The target is a bacterial DUF1330 domain-containing protein: MAAYCFFDVREVTDPVKLDQYKNGVLATVQQHGGRYLLLGGQCDRVEGTWQPVTPVLIQFPSLEQAYKWYNSEAYKPLKALRLAATSGDAVFMESVPSDFVRDG

The starting binder is an antibody Fv: VH: QVQLVQSGAEVKKPGASVKVSCKASGYTFDDNALNWMRQAPGQGLEWMGWIELDDGETTYADKFQGRVTFTLDTSISTAYMELSRLRSDDTAVYYCARLDPIGIGEDEEYWGQGTLVTVSS VL: DVVMTQSPLSLPVTLGQPASISCRSSQSFDNPLDLILVHWYLQKPGQSPQLLIYLASPRVSGVPDRFSGSGSGTDFTLKISRVEAEDVGVYYCMQGFGDEDTFGQGTKLEIK

This is the structural model for those sequences.
């Protein structure tokens, strides 16, 4: 089952620290099998009151791998930079089981 | 120093399977993914997918879904790529690689030497 | 799937002269975070590919500063300010966004 790590970056409060984060984060994501699926873009609120500002979505091979990444020694200093540089929310979600019948 | 050493060239008939090995030596002190690529004669590189080295989780490119399987034997630090139902257009050099797009490591290469698989009738 | 289209496919260059390789994608890589998942590789004759440029412009450690990457949106460029003999090989752009990595067709750089 794949994992989807959703981050909503609502505000950038320190662009210099965010730039430092960006220079290092890709390697840590790739080292744990992660792939970026969303990097901002238009968010159309079709119903309800939740309005994401800058969505980021990273797919990992499993929720276990997503947490290994998030808690890794390589990511830990980058996480601190991101948290100091931005405000927002993050949620990790799990896909359906991989034993679904494939229809192509 | 990480080295990736692949198995030797293979000649196969259409409909058969091939299993390419990729043996790692040296320490990888962090969890990492091993990528598989191929390059047909006179063609560009084509990404096939990857396998996570610590737990064996896999991601396959859509083109190869259902025909390719990546596996590990961690007791001998070896990854495997098996491609089934071979066709003549599967003739290619197959590479394993530990990709590092920001160049964190030293000047050492993180690609295997390549394994030529020839599929001929 | 994202298509990466390189031009030219063959690039003969005189030693010491500049070279420029273009890569155009079927979709824009612009994003509010300016994290551009486009990379450049070189495959020297008889060798495995090696990464030169990542995230459109930063150079991998040890890559000479005569190599530079630039671009945004759908258009990306690799430049070599003065071609040297060791620069011979096939250059690939690659994108890592979405479900799959995809490579351009390659640009073969040769000394004429």

The site centres on the target's helical stretch from L18 to H32 and the following strand, R35 to L39, with P61, Q65 and K68 to one side. Binder residues carry H: for the heavy chain or L: for the light chain, and target residues have no prefix. Numbering runs sequentially along each chain, without an antibody scheme. All structures and outcomes here are computed, and none has been tested by experiment.

The first mutant, L:H39->R, has far lower predicted affinity than the starting design. The histidine, in CDR-L1, only grazes L26, and with arginine the binder cannot be placed reliably. A long, charged side chain is probably hard to accommodate beside this hydrophobic residue.

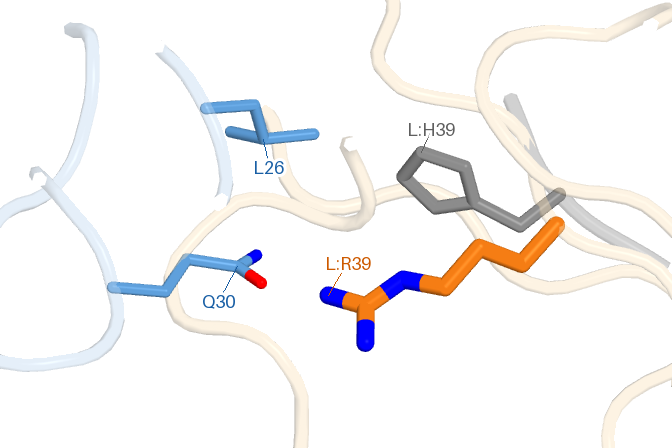
L:H39->R is laid onto the earlier pose near L26 and Q30, with the old side chain in gray, the new one in orange and target residues in blue. Each close-up shows one of several predicted models, with close polar atoms joined by dashes; the discussion ignores those that don't recur across predictions.

L:L35->W, in the same loop, is expected to be a weaker binder than the start. Leucine nestles against K22, Y36 and L39, whereas tryptophan yields no dependable model of the complex. The indole may be too large for the space between them.

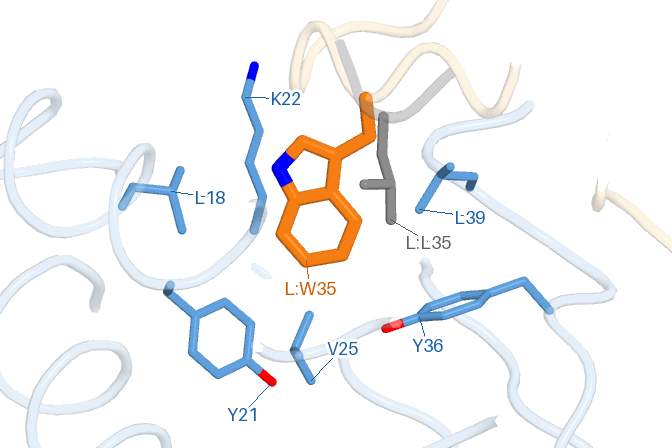
L:L35->W is shown among target residues including K22, Y36 and L39.

H:I102->V, in CDR-H3, leaves predicted affinity essentially unchanged. Isoleucine rests on G24 and A27. The shorter valine keeps only A27, but H:I104 picks up G24, which may offset the loss. The starting design is retained.

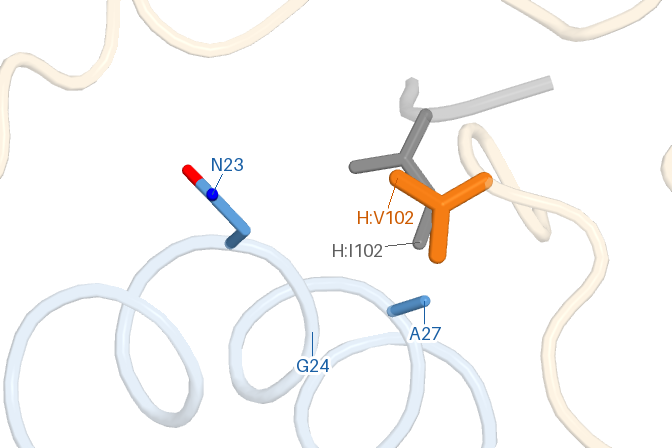
H:I102->V is shown with N23, G24 and A27.

With L:L35->Y, predicted affinity is much lower. No trustworthy pose remains once tyrosine replaces the leucine lying against K22, Y36 and L39. Taken with the tryptophan result, this suggests that the position suits a compact aliphatic group better than an aromatic ring.

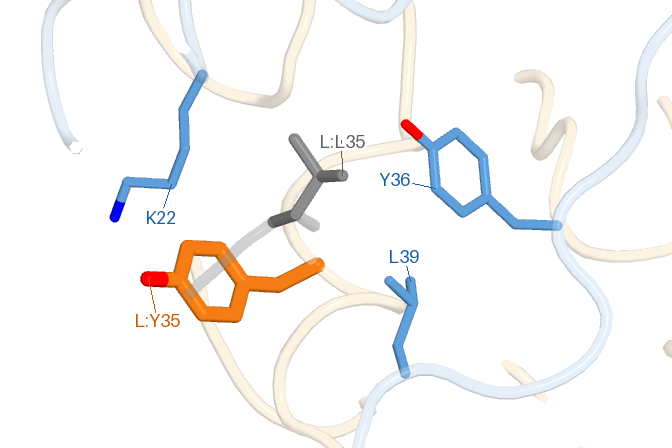
L:L35->Y is overlaid on the earlier pose beside K22, Y36 and L39.

L:P58->K, in CDR-L2, is expected to be a stronger binder. Proline has no lasting contact with the target, while lysine forms a salt bridge with D19, lies along K22 and N23, and hydrogen-bonds to N23. Its long hydrocarbon stem and charged tip appear well matched to this polar helix surface. Elsewhere, L:D34 gains a backbone hydrogen bond to K22, and L:Y54 bonds to the backbone of N23. H:E57 loses its contact with P61, and H:D55 no longer sits near the like charge of E64. This mutant becomes the best design so far.

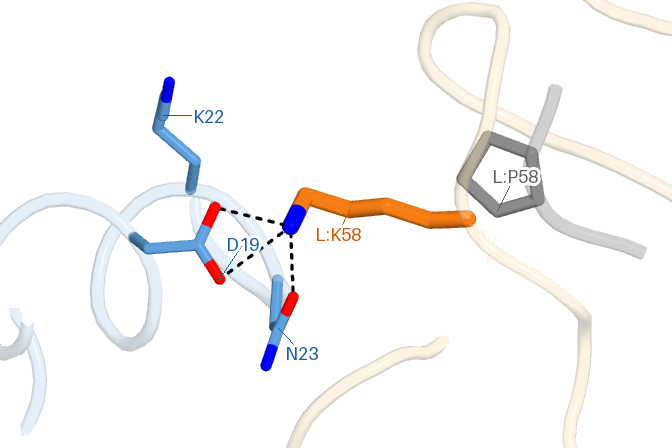
L:P58->K is shown with D19, K22 and N23.

Adding H:I102->V + L:D99->T gives higher predicted affinity, and both are carried forward. In this background the isoleucine only brushes N23 and A27, whereas valine settles against L26 and A27. In CDR-L3, threonine preserves the backbone hydrogen bond that aspartate makes to R35. Valine alone is neutral in the starting design, but the background now differs, so neither substitution can be given the credit.

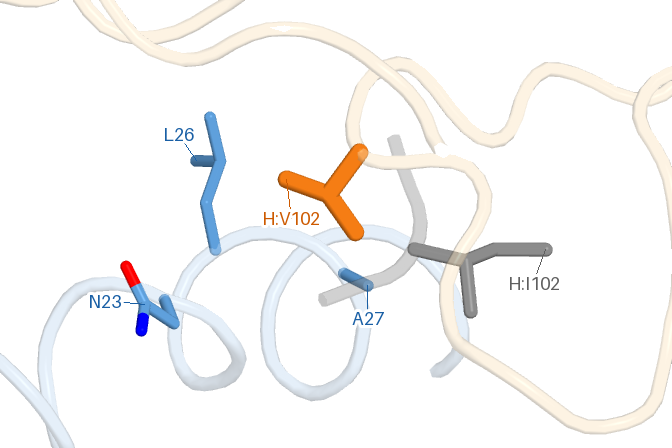
H:I102->V is shown with N23, L26 and A27.

For L:N31->V, in CDR-L1, predicted affinity is far lower than that of the best design so far. Both side chains lie against L39, and the only contact lost is between H:E52 and Q65. The contacts do not explain so large a drop.

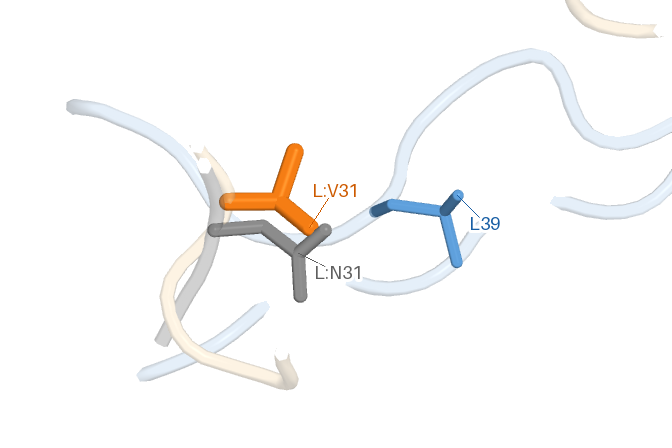
L:N31->V is shown beside L39.

L:D34->T + L:H39->R is expected to be a much weaker binder. Before the change, L:D34 makes a backbone hydrogen bond to K22 and L:H39 lightly touches L26; afterwards the binding mode is uncertain. The arginine, already damaging alone, may account for the result, so the effect of threonine remains unknown.

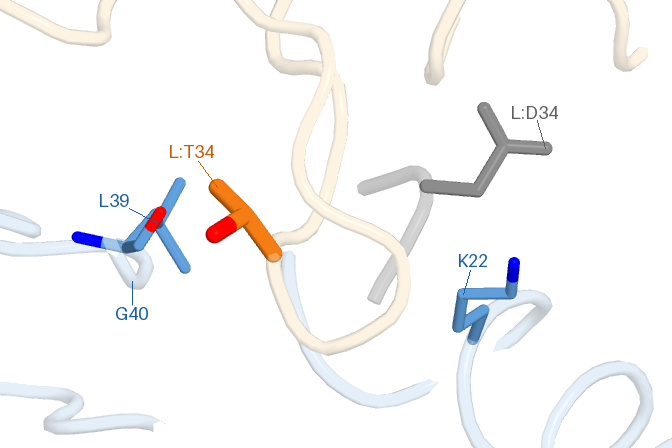
L:D34->T is superimposed on the earlier pose near K22, L39 and G40.

L:G98->S, in CDR-L3, sharply lowers predicted affinity. Glycine uses its backbone to hydrogen-bond with R35 and with the main chain of Y36, and the serine mutant has no reliable pose. Such a close approach to the target strand may leave no room for a side chain, or may require a backbone shape that glycine adopts most easily.

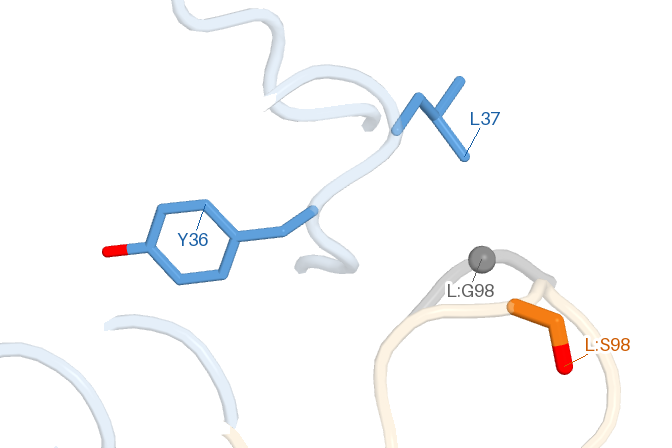
L:G98->S is laid onto the earlier pose next to Y36 and L37.

Predicted affinity is about the same with L:G96->D, also in CDR-L3. Glycine scarcely reaches R35, while aspartate makes a hydrogen bond to Q30. The cost of stripping water from a carboxylate may cancel the value of that bond. The substitution is not kept.

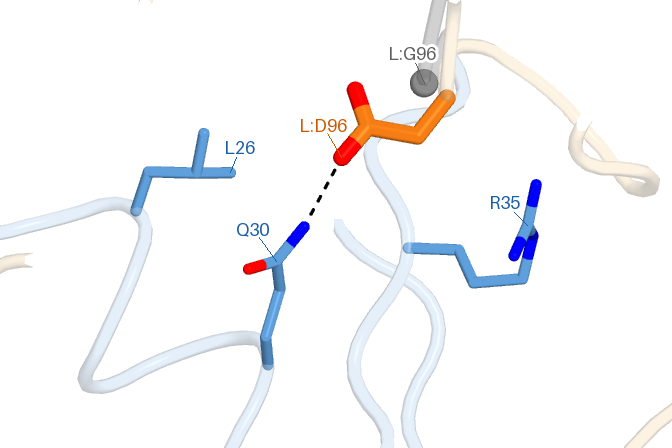
L:G96->D is shown with L26, Q30 and R35.

At the same position, L:G96->S is expected to be a stronger binder and becomes the best design so far. Where glycine skims only R35, serine lightly touches L26, Q30 and R35. These faint contacts do not clearly explain the gain, although a small, neutral side chain may fill spare space or steady the loop.

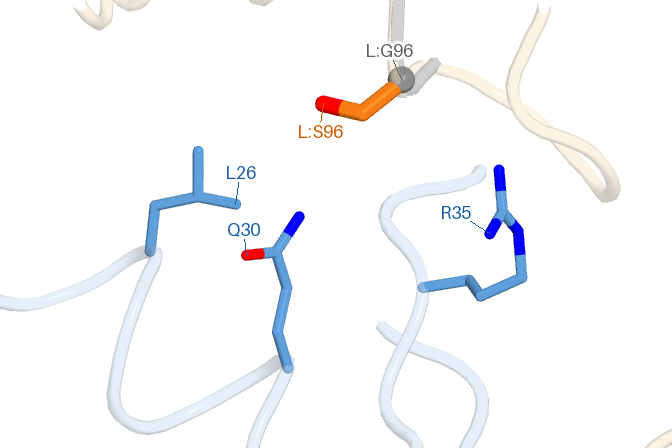
L:G96->S is shown with L26, Q30 and R35.

With H:E52->L, in CDR-H2, predicted affinity is far higher. Glutamate rests only against Q65 at this stage, whereas leucine contacts H32, P61 and Q65. The histidine and proline rings offer surfaces that plausibly suit a nonpolar group better than a carboxylate. Other contacts appear too: H:P101 meets Q31, H:D107 meets A27, and L:S96 gains a backbone hydrogen bond to R35. The leucine is carried forward.

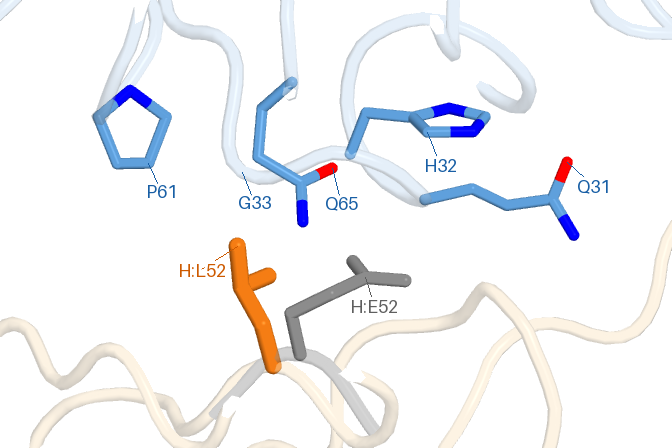
H:E52->L is shown with Q31, H32, G33, P61 and Q65.

L:T99->Y makes no appreciable difference to predicted affinity. Tyrosine keeps the backbone hydrogen bond to R35 and adds packing against L37. However, H:I104 parts from P77, H:D107 parts from A27, and L:S96 loses its bond to R35. Gain and losses seem to balance, and threonine stays.

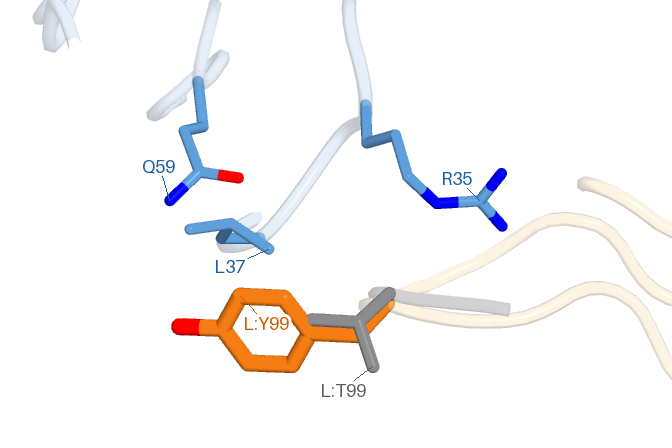
L:T99->Y is shown with R35, L37 and Q59.

A far weaker binder is expected from L:G98->D. Glycine's backbone hydrogen bonds to R35 and Y36 give way to a marginal contact with R35. CDR-H3 also loses the contacts of H:L99 and H:D107 with A27, and of H:P101 with Q31. Even a charge complementary to R35 does not compensate, which supports the inference from serine that this position needs glycine's size or flexibility.

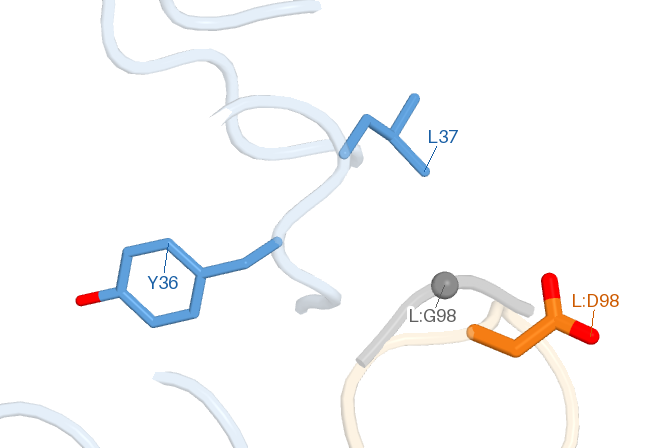
L:G98->D is shown next to Y36 and L37.

L:S96->H has much lower predicted affinity than the best design so far. Histidine presses against Q30 and hydrogen-bonds to it, but serine's backbone bond to R35 disappears. So do the main-chain bond between H:A33 and Q31 and the contacts of H:L99 with A27 and H:P101 with Q31. The bulky ring probably gains its own contact by displacing the heavy chain from the helix.

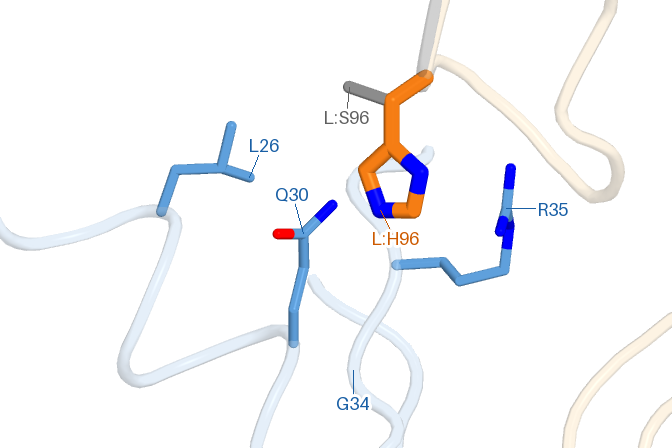
L:S96->H is shown with L26, Q30, G34 and R35.

The best design overall carries H:E52->L + H:I102->V + L:P58->K + L:G96->S + L:D99->T. Its predicted affinity is far higher than that of the start, and its interface is modelled with confidence.

Its sequence is: VH: QVQLVQSGAEVKKPGASVKVSCKASGYTFDDNALNWMRQAPGQGLEWMGWILLDDGETTYADKFQGRVTFTLDTSISTAYMELSRLRSDDTAVYYCARLDPVGIGEDEEYWGQGTLVTVSS VL: DVVMTQSPLSLPVTLGQPASISCRSSQSFDNPLDLILVHWYLQKPGQSPQLLIYLASKRVSGVPDRFSGSGSGTDFTLKISRVEAEDVGVYYCMQSFGTEDTFGQGTKLEIK

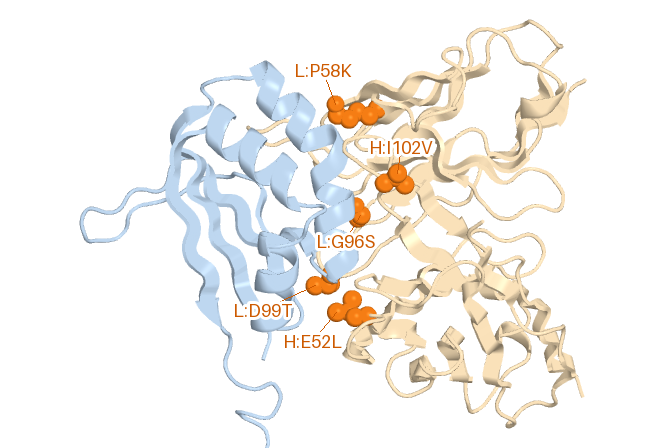
The whole final complex is shown with the target in pale blue, the binder in pale orange and the side chains that differ from the start as orange spheres.

Against this target, the predictions favor a binder that lies close along the R35 to L39 strand. Glycine at L:98 provides backbone hydrogen bonds there, L:D101 forms a salt bridge with R35, and L:F97, L:L35 and L:L37 cover the hydrophobic surface around Y36 and L39. At one end of the helical stretch, they favor a long, positive side chain at L:58, where lysine reaches D19 and N23. At the other, they favor a nonpolar one at H:52, where leucine meets H32, P61 and Q65. Small, neutral serine does best among the residues tried at L:96, while valine at H:102 and threonine at L:99 are supported as a gain only together.

The changes to avoid, on these predictions, are aromatic rings at L:35, arginine at L:39, valine in place of L:N31, histidine at L:96 and replacement of L:G98. An added contact is not enough in itself to raise predicted affinity, particularly when existing backbone hydrogen bonds are lost along with it.